Reading the interface between a nanobody and a KilAC domain protein

The target is a phage antirepressor KilAC domain-containing protein from Chromatiaceae, possibly a single domain of it: MTPQPTPQAGATLDLSDITPFAEFCRECEKRKLATRAQLQWWMRYRRQNGLLSSGAVVERKVNPSAKKAMLFVVRPRFVAWLAASSETLAAA

The starting binder is a nanobody of 115 residues: QLQLVESGGGLVQAGGSMRLSCAASRNIDSSIVGWHRQAPGKQRELVAKIFLDVKVYADSVKGRFTISRDNTKNTVYLQMNSLKVEDTAVYYCAALEIATESYYWGQGTQVTVSS

Folding the sequences together gives this model.
């Protein structure tokens, strides 16, 4: 097996941990974790609020012909971001 | 509304252990639930919080305190080991429902660590 140069032991994400933002929103609404409006607002400001810099949100141009990148959520990192500070959530 | 009731506080010798419980009046599985403490003359500070499978601890309690949850009882626990006199405070349970932006606080339970 060829080791991947980036992932650490136990740091390799399962593909099930990564989901398109639209699907993550539906999951959060179903589980009452957050509203779609809250999630869209946090996503809009992802460059300022730590979502992008923490790797909780990933932008990928899956289709090279698409004008905009798709937005993906790394579920465990997003949950950790939500848990890190209630003051940050209130301000955002 | 959500009611939070703390229990398990009291007097304990330094180096001892104590477990606090926070019983919620309804399901809190989708809430950030945590423990805060306030010592006399000091500001209230976060001790630990749990949200889904994520746990966060203040540096002063890491390795000594453990937060956990029993979803079947709507209860969150704080296991406190290797207690120090500096841990003496009123401990409050708090819950945040993100979707409604609602904060709830318990009445607090006194923990006194004697040397």
């Amino acid at each position: 097996m060829t080791p991947q140069p980036t992932p650490q032991a136990g740091a390799t994400l399962d593909l099930s941990d990564i989901t398109p933002f639209a699907e993550f929103c539906r999951e959060c609404e179903k589980r009452k974790l957050a509203t779609r409006a809250q999630l869209q607002w946090w996503m809009r400001y992802r460059r300022q609020n730590g979502l992008l810099s923490s790797g909780a949100v990933v932008e990928r141009k899956v289709n090279p012909s698409a004008k905009k990148a798709m937005l993906f959520v790394v579920r465990p990192r997003f949950v950790a971001w939500l848990a890190a500070s209630s003051e940050t959530l209130a301000a955002a | 509304q959500l009611q939070l009731v703390e229990s398990g506080g009291g007097l304990v010798q330094a180096g001892g252990s104590m477990r606090l419980s926070c019983a919620a009046s309804r399901n809190i599985d989708s809430s950030i639930v945590g423990w805060h403490r306030q010592a006399p003359g000091k500001q209230r500070e976060l001790v630990a919080k749990i949200f889904l499978d994520v746990k966060v601890y203040a540096d002063s309690v890491k390795g000594r305190f453990t937060i956990s949850r029993d979803n079947t009882k709507n209860t969150v626990y704080l296991q406190m080991n290797s207690l120090k006199v500096e841990d003496t405070a009123v401990y409050y349970c708090a819950a945040l429902e993100i979707a409604t932006e609602s904060y709830y606080w318990g009445q607090g339970t006194q923990v006194t660590v004697s040397s």

The site combines helical target residues, including Arg31, Gln38, Trp42 and a largely nonpolar stretch from Val79 to Ala84, with loops at Lys32 to Thr35 and Ser86 to Ala90. Numbering runs sequentially along each chain and follows no antibody scheme. Every structure and every effect on binding described here is computed, not measured. Each mutant is built on the best design so far, called the incumbent, and compared with it.

The first mutant carries V56I in the binder's second recognition loop, CDR2, where Val56 only grazes the target's Ala83. Does V56I disrupt association with the target?

Prediction: No, association is promoted, and this mutant becomes the incumbent. Ile56 rests against the target's Pro5, Ala83 and Ala84, while binder Ile98 gains contact with target Ala34. The extra carbon probably lets the side chain reach a nonpolar surface that valine falls just short of.

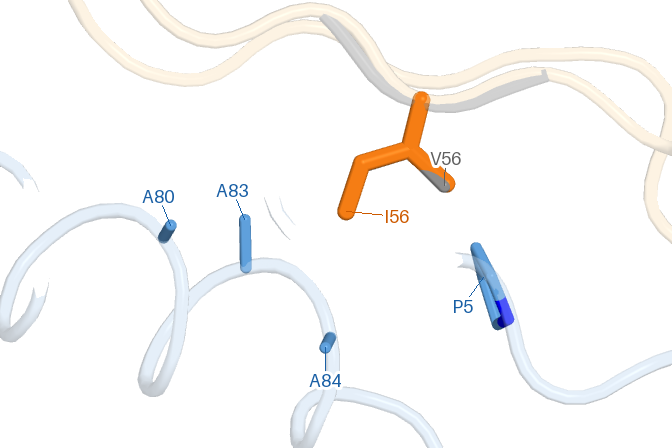
V56I, with the old binder laid onto the new pose, shows the old side chain in gray, the new one in orange, and target Pro5, Ala80, Ala83 and Ala84 in blue. The close-ups each come from a single predicted structure, whose polar contacts are dashed; a bond that most other predictions lack is treated as absent in the text.

Next door in CDR2, K55Q replaces a lysine that has no lasting contact with the target. Is this a gain, a loss or a wash?

Prediction: A wash, so the incumbent stays. Gln55 finds no steady partner either, which suggests that the positive charge here matters little.

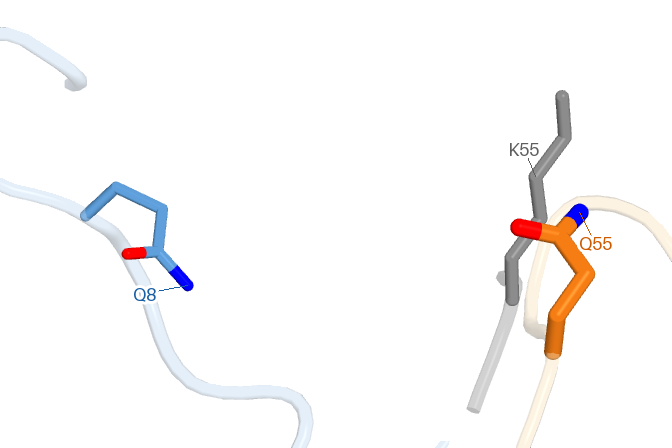
K55Q is shown with target Gln8.

I56W+A58V enlarges two CDR2 residues. Ile56 lies against the target's Pro5, Ala83 and Ala84, whereas Ala58 makes no consistent contact. Is complex formation favoured or disfavoured by the pair?

Prediction: Strongly disfavoured, and neither change is kept. Trp56 merely brushes target Pro5 and Thr6, Val58 remains unengaged, and binder Ile98 loses target Ala34. The indole ring may be too bulky to settle against the helix, although this mutant cannot separate the two changes.

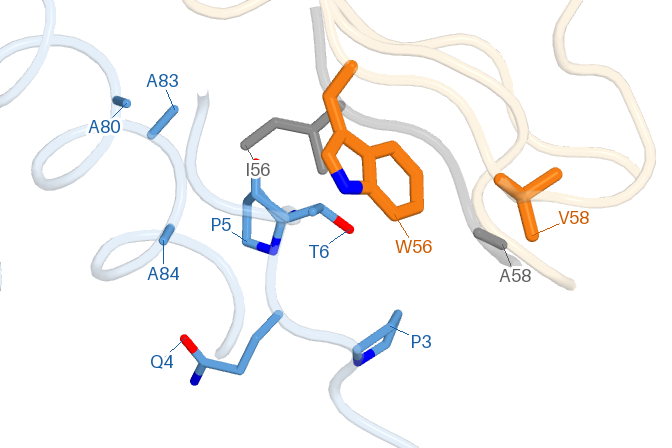
I56W+A58V is shown with target Pro3 to Thr6, Ala80, Ala83 and Ala84.

A58V+L96N pairs the same change at position 58 with one in CDR3, where Leu96 leans on the target's Ser86. Does this combination improve binding?

Prediction: No, it is roughly neutral, and the incumbent stands. Asn96 only skims target Ser86 and Ala90, and Val58 still has no partner. Binder Ile98 and Tyr103 lose their contacts with target Ala34 and Ala90, respectively, at no evident net cost. Since A58V is tolerated here, tryptophan is the likelier cause of the previous loss.

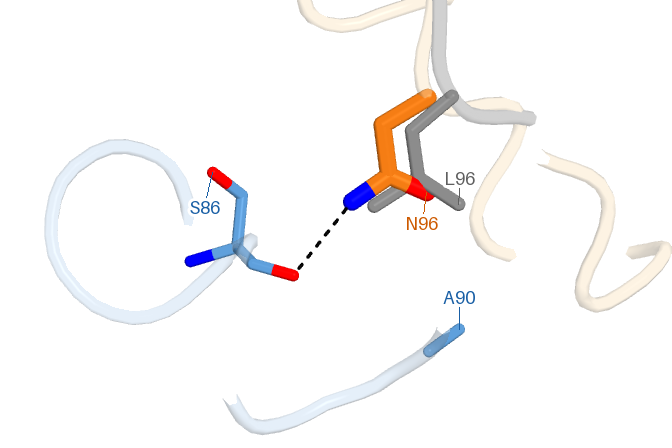
L96N is shown with target Ser86 and Ala90.

S30T+I98L alters two loops. In CDR1, Ser30 hydrogen-bonds to the backbone of target Arg31. In CDR3, Ile98 touches target Ala34, Trp42 and Leu82, and its backbone hydrogen-bonds to Gln38. Does the pair disrupt association?

Prediction: Yes, association is disrupted, and the mutant is set aside. Thr30 contacts target Leu33 but lacks the hydrogen bond. Leu98 keeps the target's Gln38 and Leu82 while losing Ala34 and Trp42. Either the missing bond or the altered branching at position 98 could be responsible.

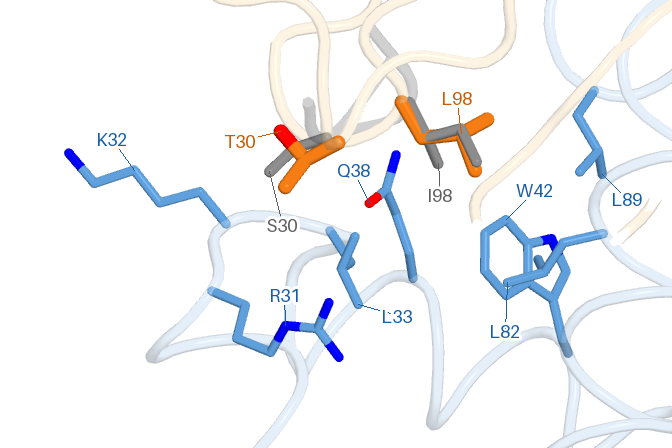
S30T+I98L is shown with target residues including Arg31, Leu33, Gln38, Trp42 and Leu82.

A99V adds two methyl groups to a CDR3 alanine that sits against the target's Ala34. Should we expect a gain, a loss or a wash?

Prediction: A wash, so alanine stays. Val99 touches target Lys32 and Thr35 as well as Ala34. Covering more of this loop apparently brings no net benefit.

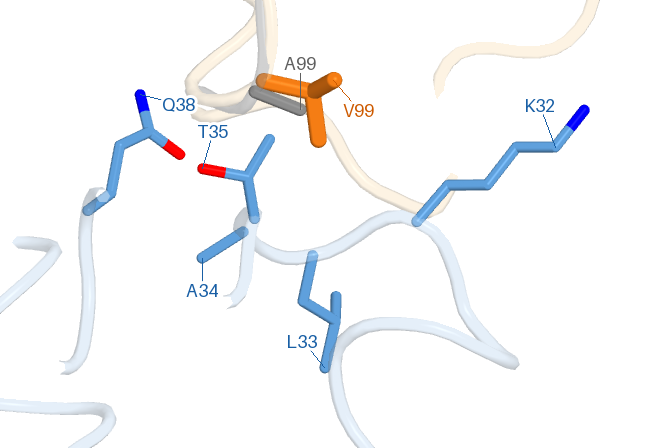
A99V is shown with target Lys32 to Thr35 and Gln38.

A99L puts a longer branched side chain in place of the same alanine, again facing target Ala34. Does it favour or disfavour the complex?

Prediction: The complex is disfavoured, and the change is dropped. Leu99 reaches the same target residues as valine, and binder Lys49 gains a salt bridge to target Glu87. These contacts do not explain the loss.

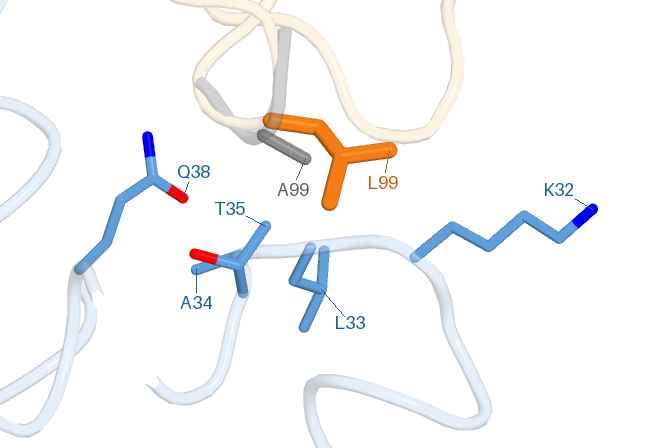
A99L appears beside target Lys32 to Thr35 and Gln38.

F51W enlarges an aromatic residue in CDR2. Phe51 nestles into a hydrophobic patch formed by the target's Leu33, Val79, Leu82 and Ala83. Does F51W improve binding?

Prediction: No, it makes binding far worse, and the incumbent is retained. The mutant cannot be placed reliably on the target, so its contacts are unknown. A plausible reading is that the patch has no room for tryptophan's fused rings.

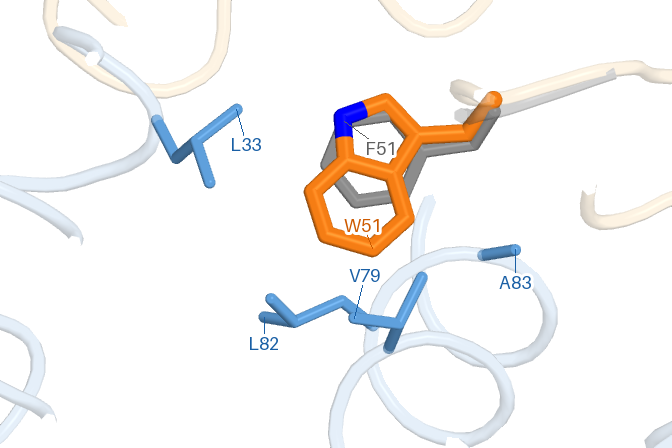
F51W, laid onto the earlier design's pose, is shown with target Leu33, Val79, Leu82 and Ala83.

K55T returns to the CDR2 lysine without a steady partner, this time substituting a short polar residue. Does it disrupt association?

Prediction: No, association is essentially unaffected, and Lys55 remains. Thr55 makes only glancing contact with target Thr6. Together with the glutamine result, this suggests a tolerant position at the edge of the interface.

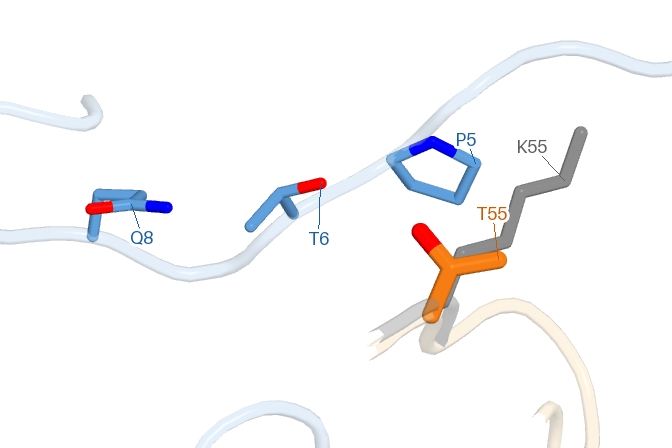
K55T is shown with target Pro5, Thr6 and Gln8.

Y103R introduces a positive charge in CDR3, where Tyr103 rests on the target's Ala90. Gain, loss or wash?

Prediction: A wash, and the change is not carried forward. Arg103 and binder Lys49 both form salt bridges with target Glu87. Charged groups must shed water to pair up, and that cost may cancel the attraction.

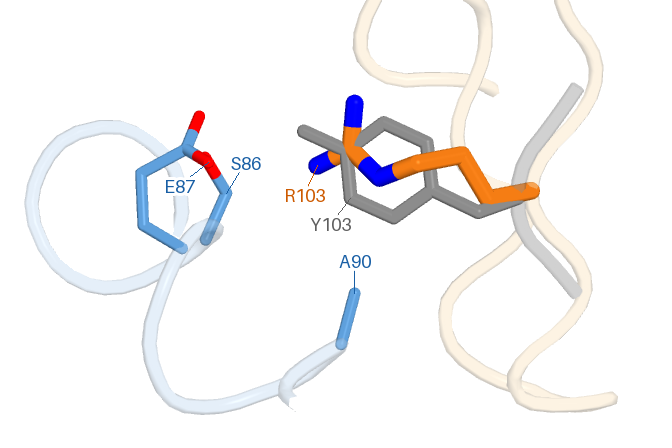
Y103R is shown with target Ser86, Glu87 and Ala90.

A99K replaces the small CDR3 residue beside target Ala34 with a long, charged one. Is complex formation favoured or disfavoured?

Prediction: Disfavoured, so Ala99 stays. Lys99 only brushes the target's Lys32 to Thr35 and Gln38, while binder Ser30 picks up target Leu33. Confining a flexible, positive side chain near target Lys32 may cost more than such loose contacts repay.

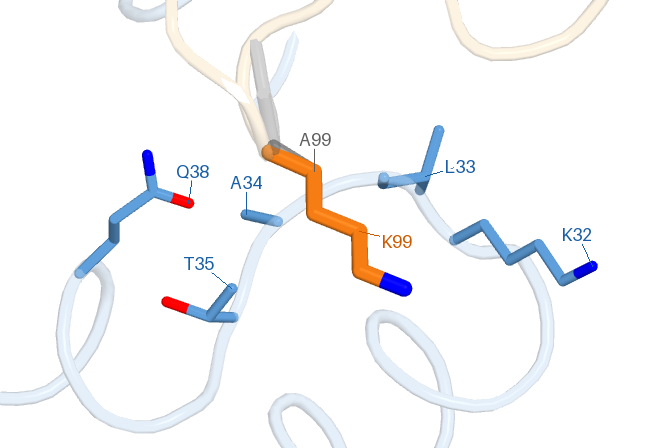
A99K is drawn with target Lys32 to Thr35 and Gln38.

K49N shortens a CDR2 side chain and removes its charge. In the incumbent, Lys49 hydrogen-bonds to target Ser86 and to the backbone of target Ala83. Does K49N improve binding?

Prediction: No, binding becomes much worse, and lysine is kept. No trustworthy bound arrangement emerges for the mutant. Backbone carbonyls near the end of a helix are good partners for lysine's ammonium group, and asparagine probably lacks the reach and charge to take over.

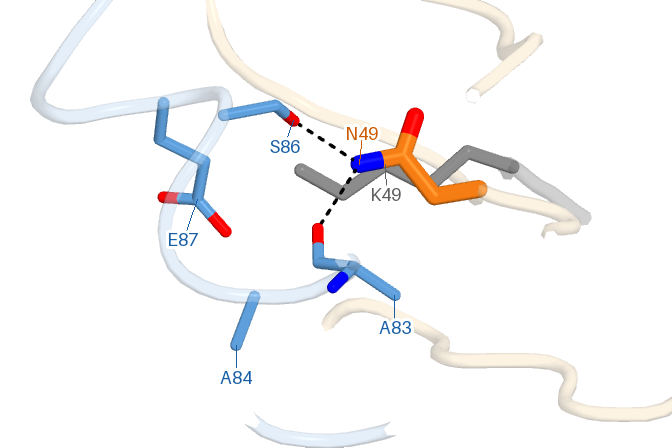
K49N is shown with target Ala83, Ala84, Ser86 and Glu87.

F51L exchanges the CDR2 ring lying on target Leu33, Val79, Leu82 and Ala83 for a smaller aliphatic side chain. Does it disrupt association?

Prediction: No, association is promoted, and F51L joins V56I in the incumbent. Leu51 touches the same patch. Nearby, target Leu33 gains binder Ser30 and loses binder Leu52, and binder Ile98 parts from target Ala34. With leucine ahead of phenylalanine and tryptophan far behind, the patch seems to suit a compact hydrophobic residue.

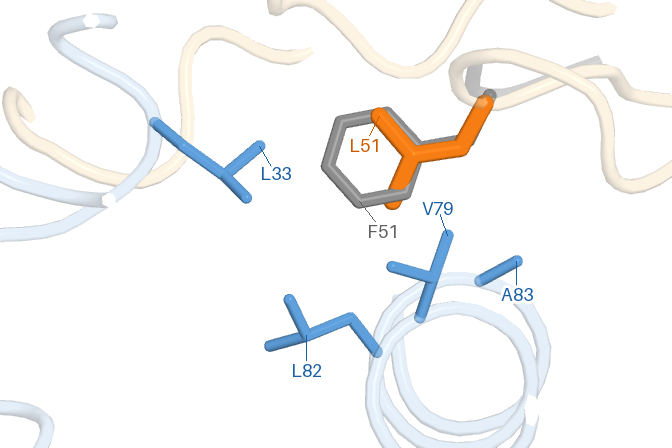
F51L is shown with target Leu33, Val79, Leu82 and Ala83.

I32L+Y103V changes Ile32 in CDR1, which contacts the target's Ser86, and Tyr103 in CDR3, which contacts its Ala90. Does the pair amount to a gain, a loss or a wash?

Prediction: A gain, and both changes enter the incumbent. Leu32 spreads across target Ala83, Ser86 and Thr88, while Val103 hardly reaches Thr88. Binder Lys49 gives up a hydrogen bond to target Ser86. Broader packing by leucine is a plausible reason, but removing the tyrosine ring could also help, and neither change is tested alone.

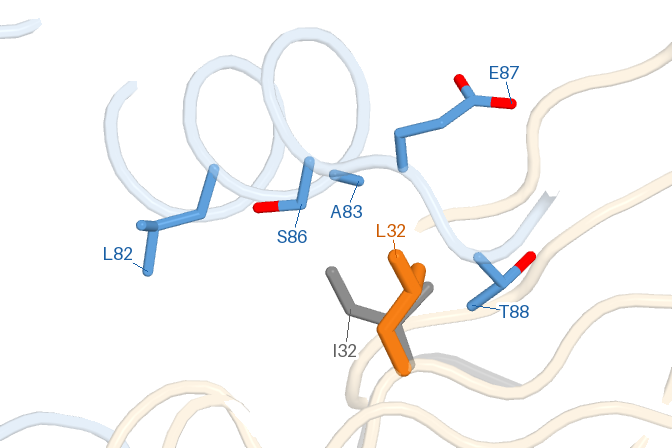
I32L is shown with target Leu82, Ala83 and Ser86 to Thr88.

A99F brings an aromatic ring to CDR3, where Ala99 still sits on target Ala34. Is the complex favoured or disfavoured?

Prediction: Neither; formation is about the same, and the incumbent holds. Phe99 lies along target Glu29 and Lys32 to Thr35. Because valine and phenylalanine are tolerated while leucine and lysine are not, size alone cannot explain this position, though phenylalanine is tested on a later incumbent.

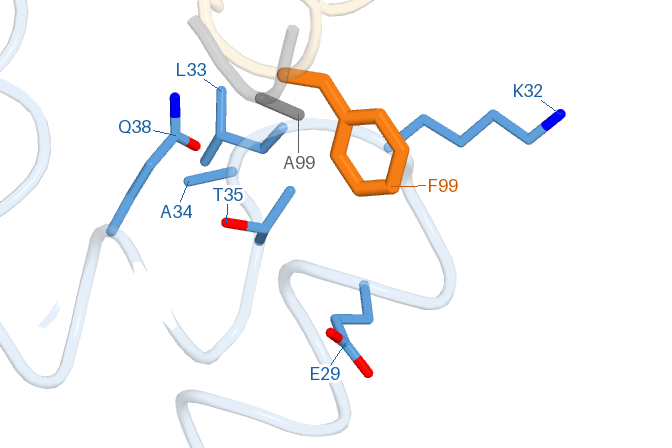
A99F is shown with target Glu29, Lys32 to Thr35 and Gln38.

S30N places an amide in CDR1, where Ser30 now touches target Leu33 and hydrogen-bonds to the backbone of target Arg31. Does it improve binding?

Prediction: No, it is roughly neutral, and serine stays. Asn30 preserves both interactions and adds packing and another hydrogen bond with target Arg31. However, binder Leu51 loses target Leu33, so the effects may offset each other.

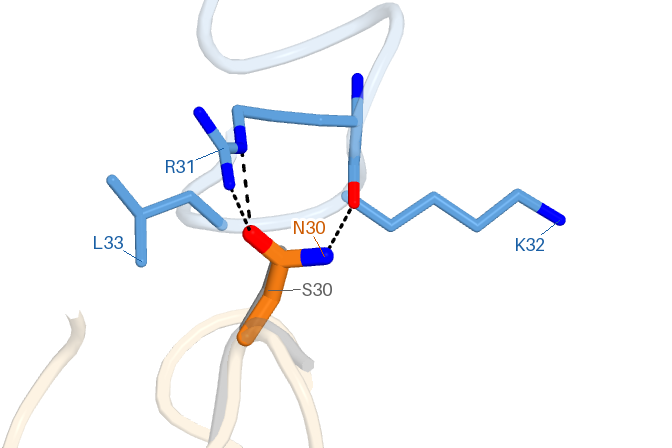
S30N is shown with target Arg31, Lys32 and Leu33.

V54T swaps a methyl group for a hydroxyl in CDR2, where Val54 lies against the target's Val79 and Ala80. Does it disrupt association?

Prediction: No, association is largely unaffected, and the incumbent is unchanged. Thr54 keeps target Ala80 but lets go of Val79. Its valine-like shape may be enough at this position.

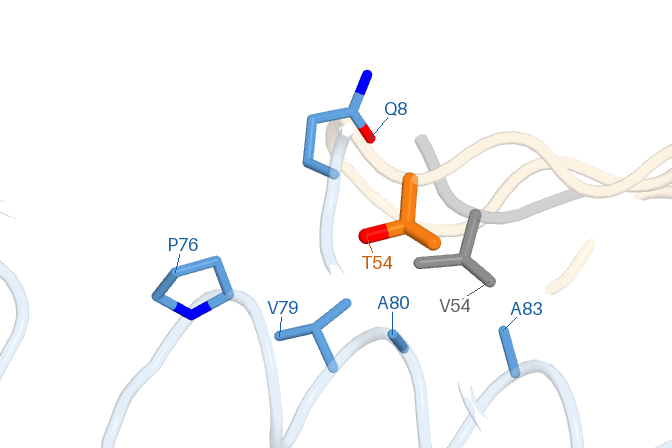
V54T is shown with target Gln8, Pro76, Val79, Ala80 and Ala83.

The best design overall carries I32L+F51L+V56I+Y103V and is predicted to bind far better than the start, with a confidently modelled interface: QLQLVESGGGLVQAGGSMRLSCAASRNIDSSLVGWHRQAPGKQRELVAKILLDVKIYADSVKGRFTISRDNTKNTVYLQMNSLKVEDTAVYYCAALEIATESVYWGQGTQVTVSS

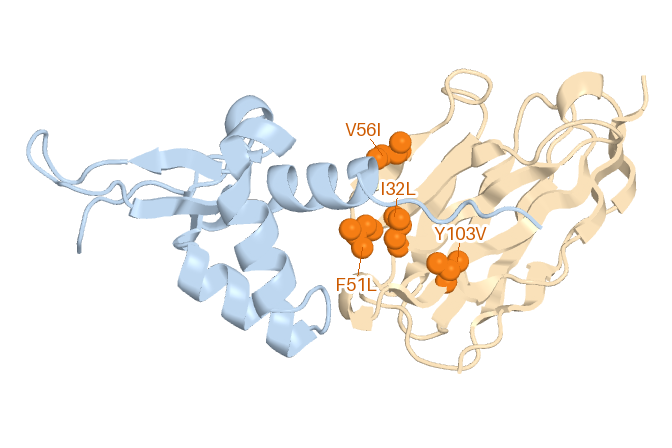
The whole final complex shows the target in pale blue, the binder in pale orange, and the side chains of I32L+F51L+V56I+Y103V as orange spheres.

Taken together, the predictions favour medium-sized aliphatic side chains against the target's Leu33 and its helix from Val79 to Ala84. CDR2 supplies much of this surface, with leucine preferred at position 51 and isoleucine at 56, supported by Leu52 and by valine or threonine at 54. They also favour keeping binder Lys49, which in the final model hydrogen-bonds to the backbone of target Ala83 and Ser86.

Around that core, binder Leu32 and Val103 are favoured as a pair. Serine or asparagine at binder position 30 maintains the backbone bond to target Arg31, Ile98 links the binder to target Gln38 and Leu82, and alanine suffices at binder position 99. The framework's His36, Arg44 and Trp105 gather around target Leu89, with His36 also hydrogen-bonding to target Thr88, although no mutant tests them.

The predictions argue against tryptophan at binder position 51 and probably at 56, asparagine at 49, leucine or lysine at 99, and the combination S30T+I98L. Salt bridges to target Glu87 and wider contact with its Lys32 to Thr35 loop bring no computed advantage in these mutants. What this target appears to want is a close, uncrowded hydrophobic fit along the helix, with a lysine reaching the backbone at its end.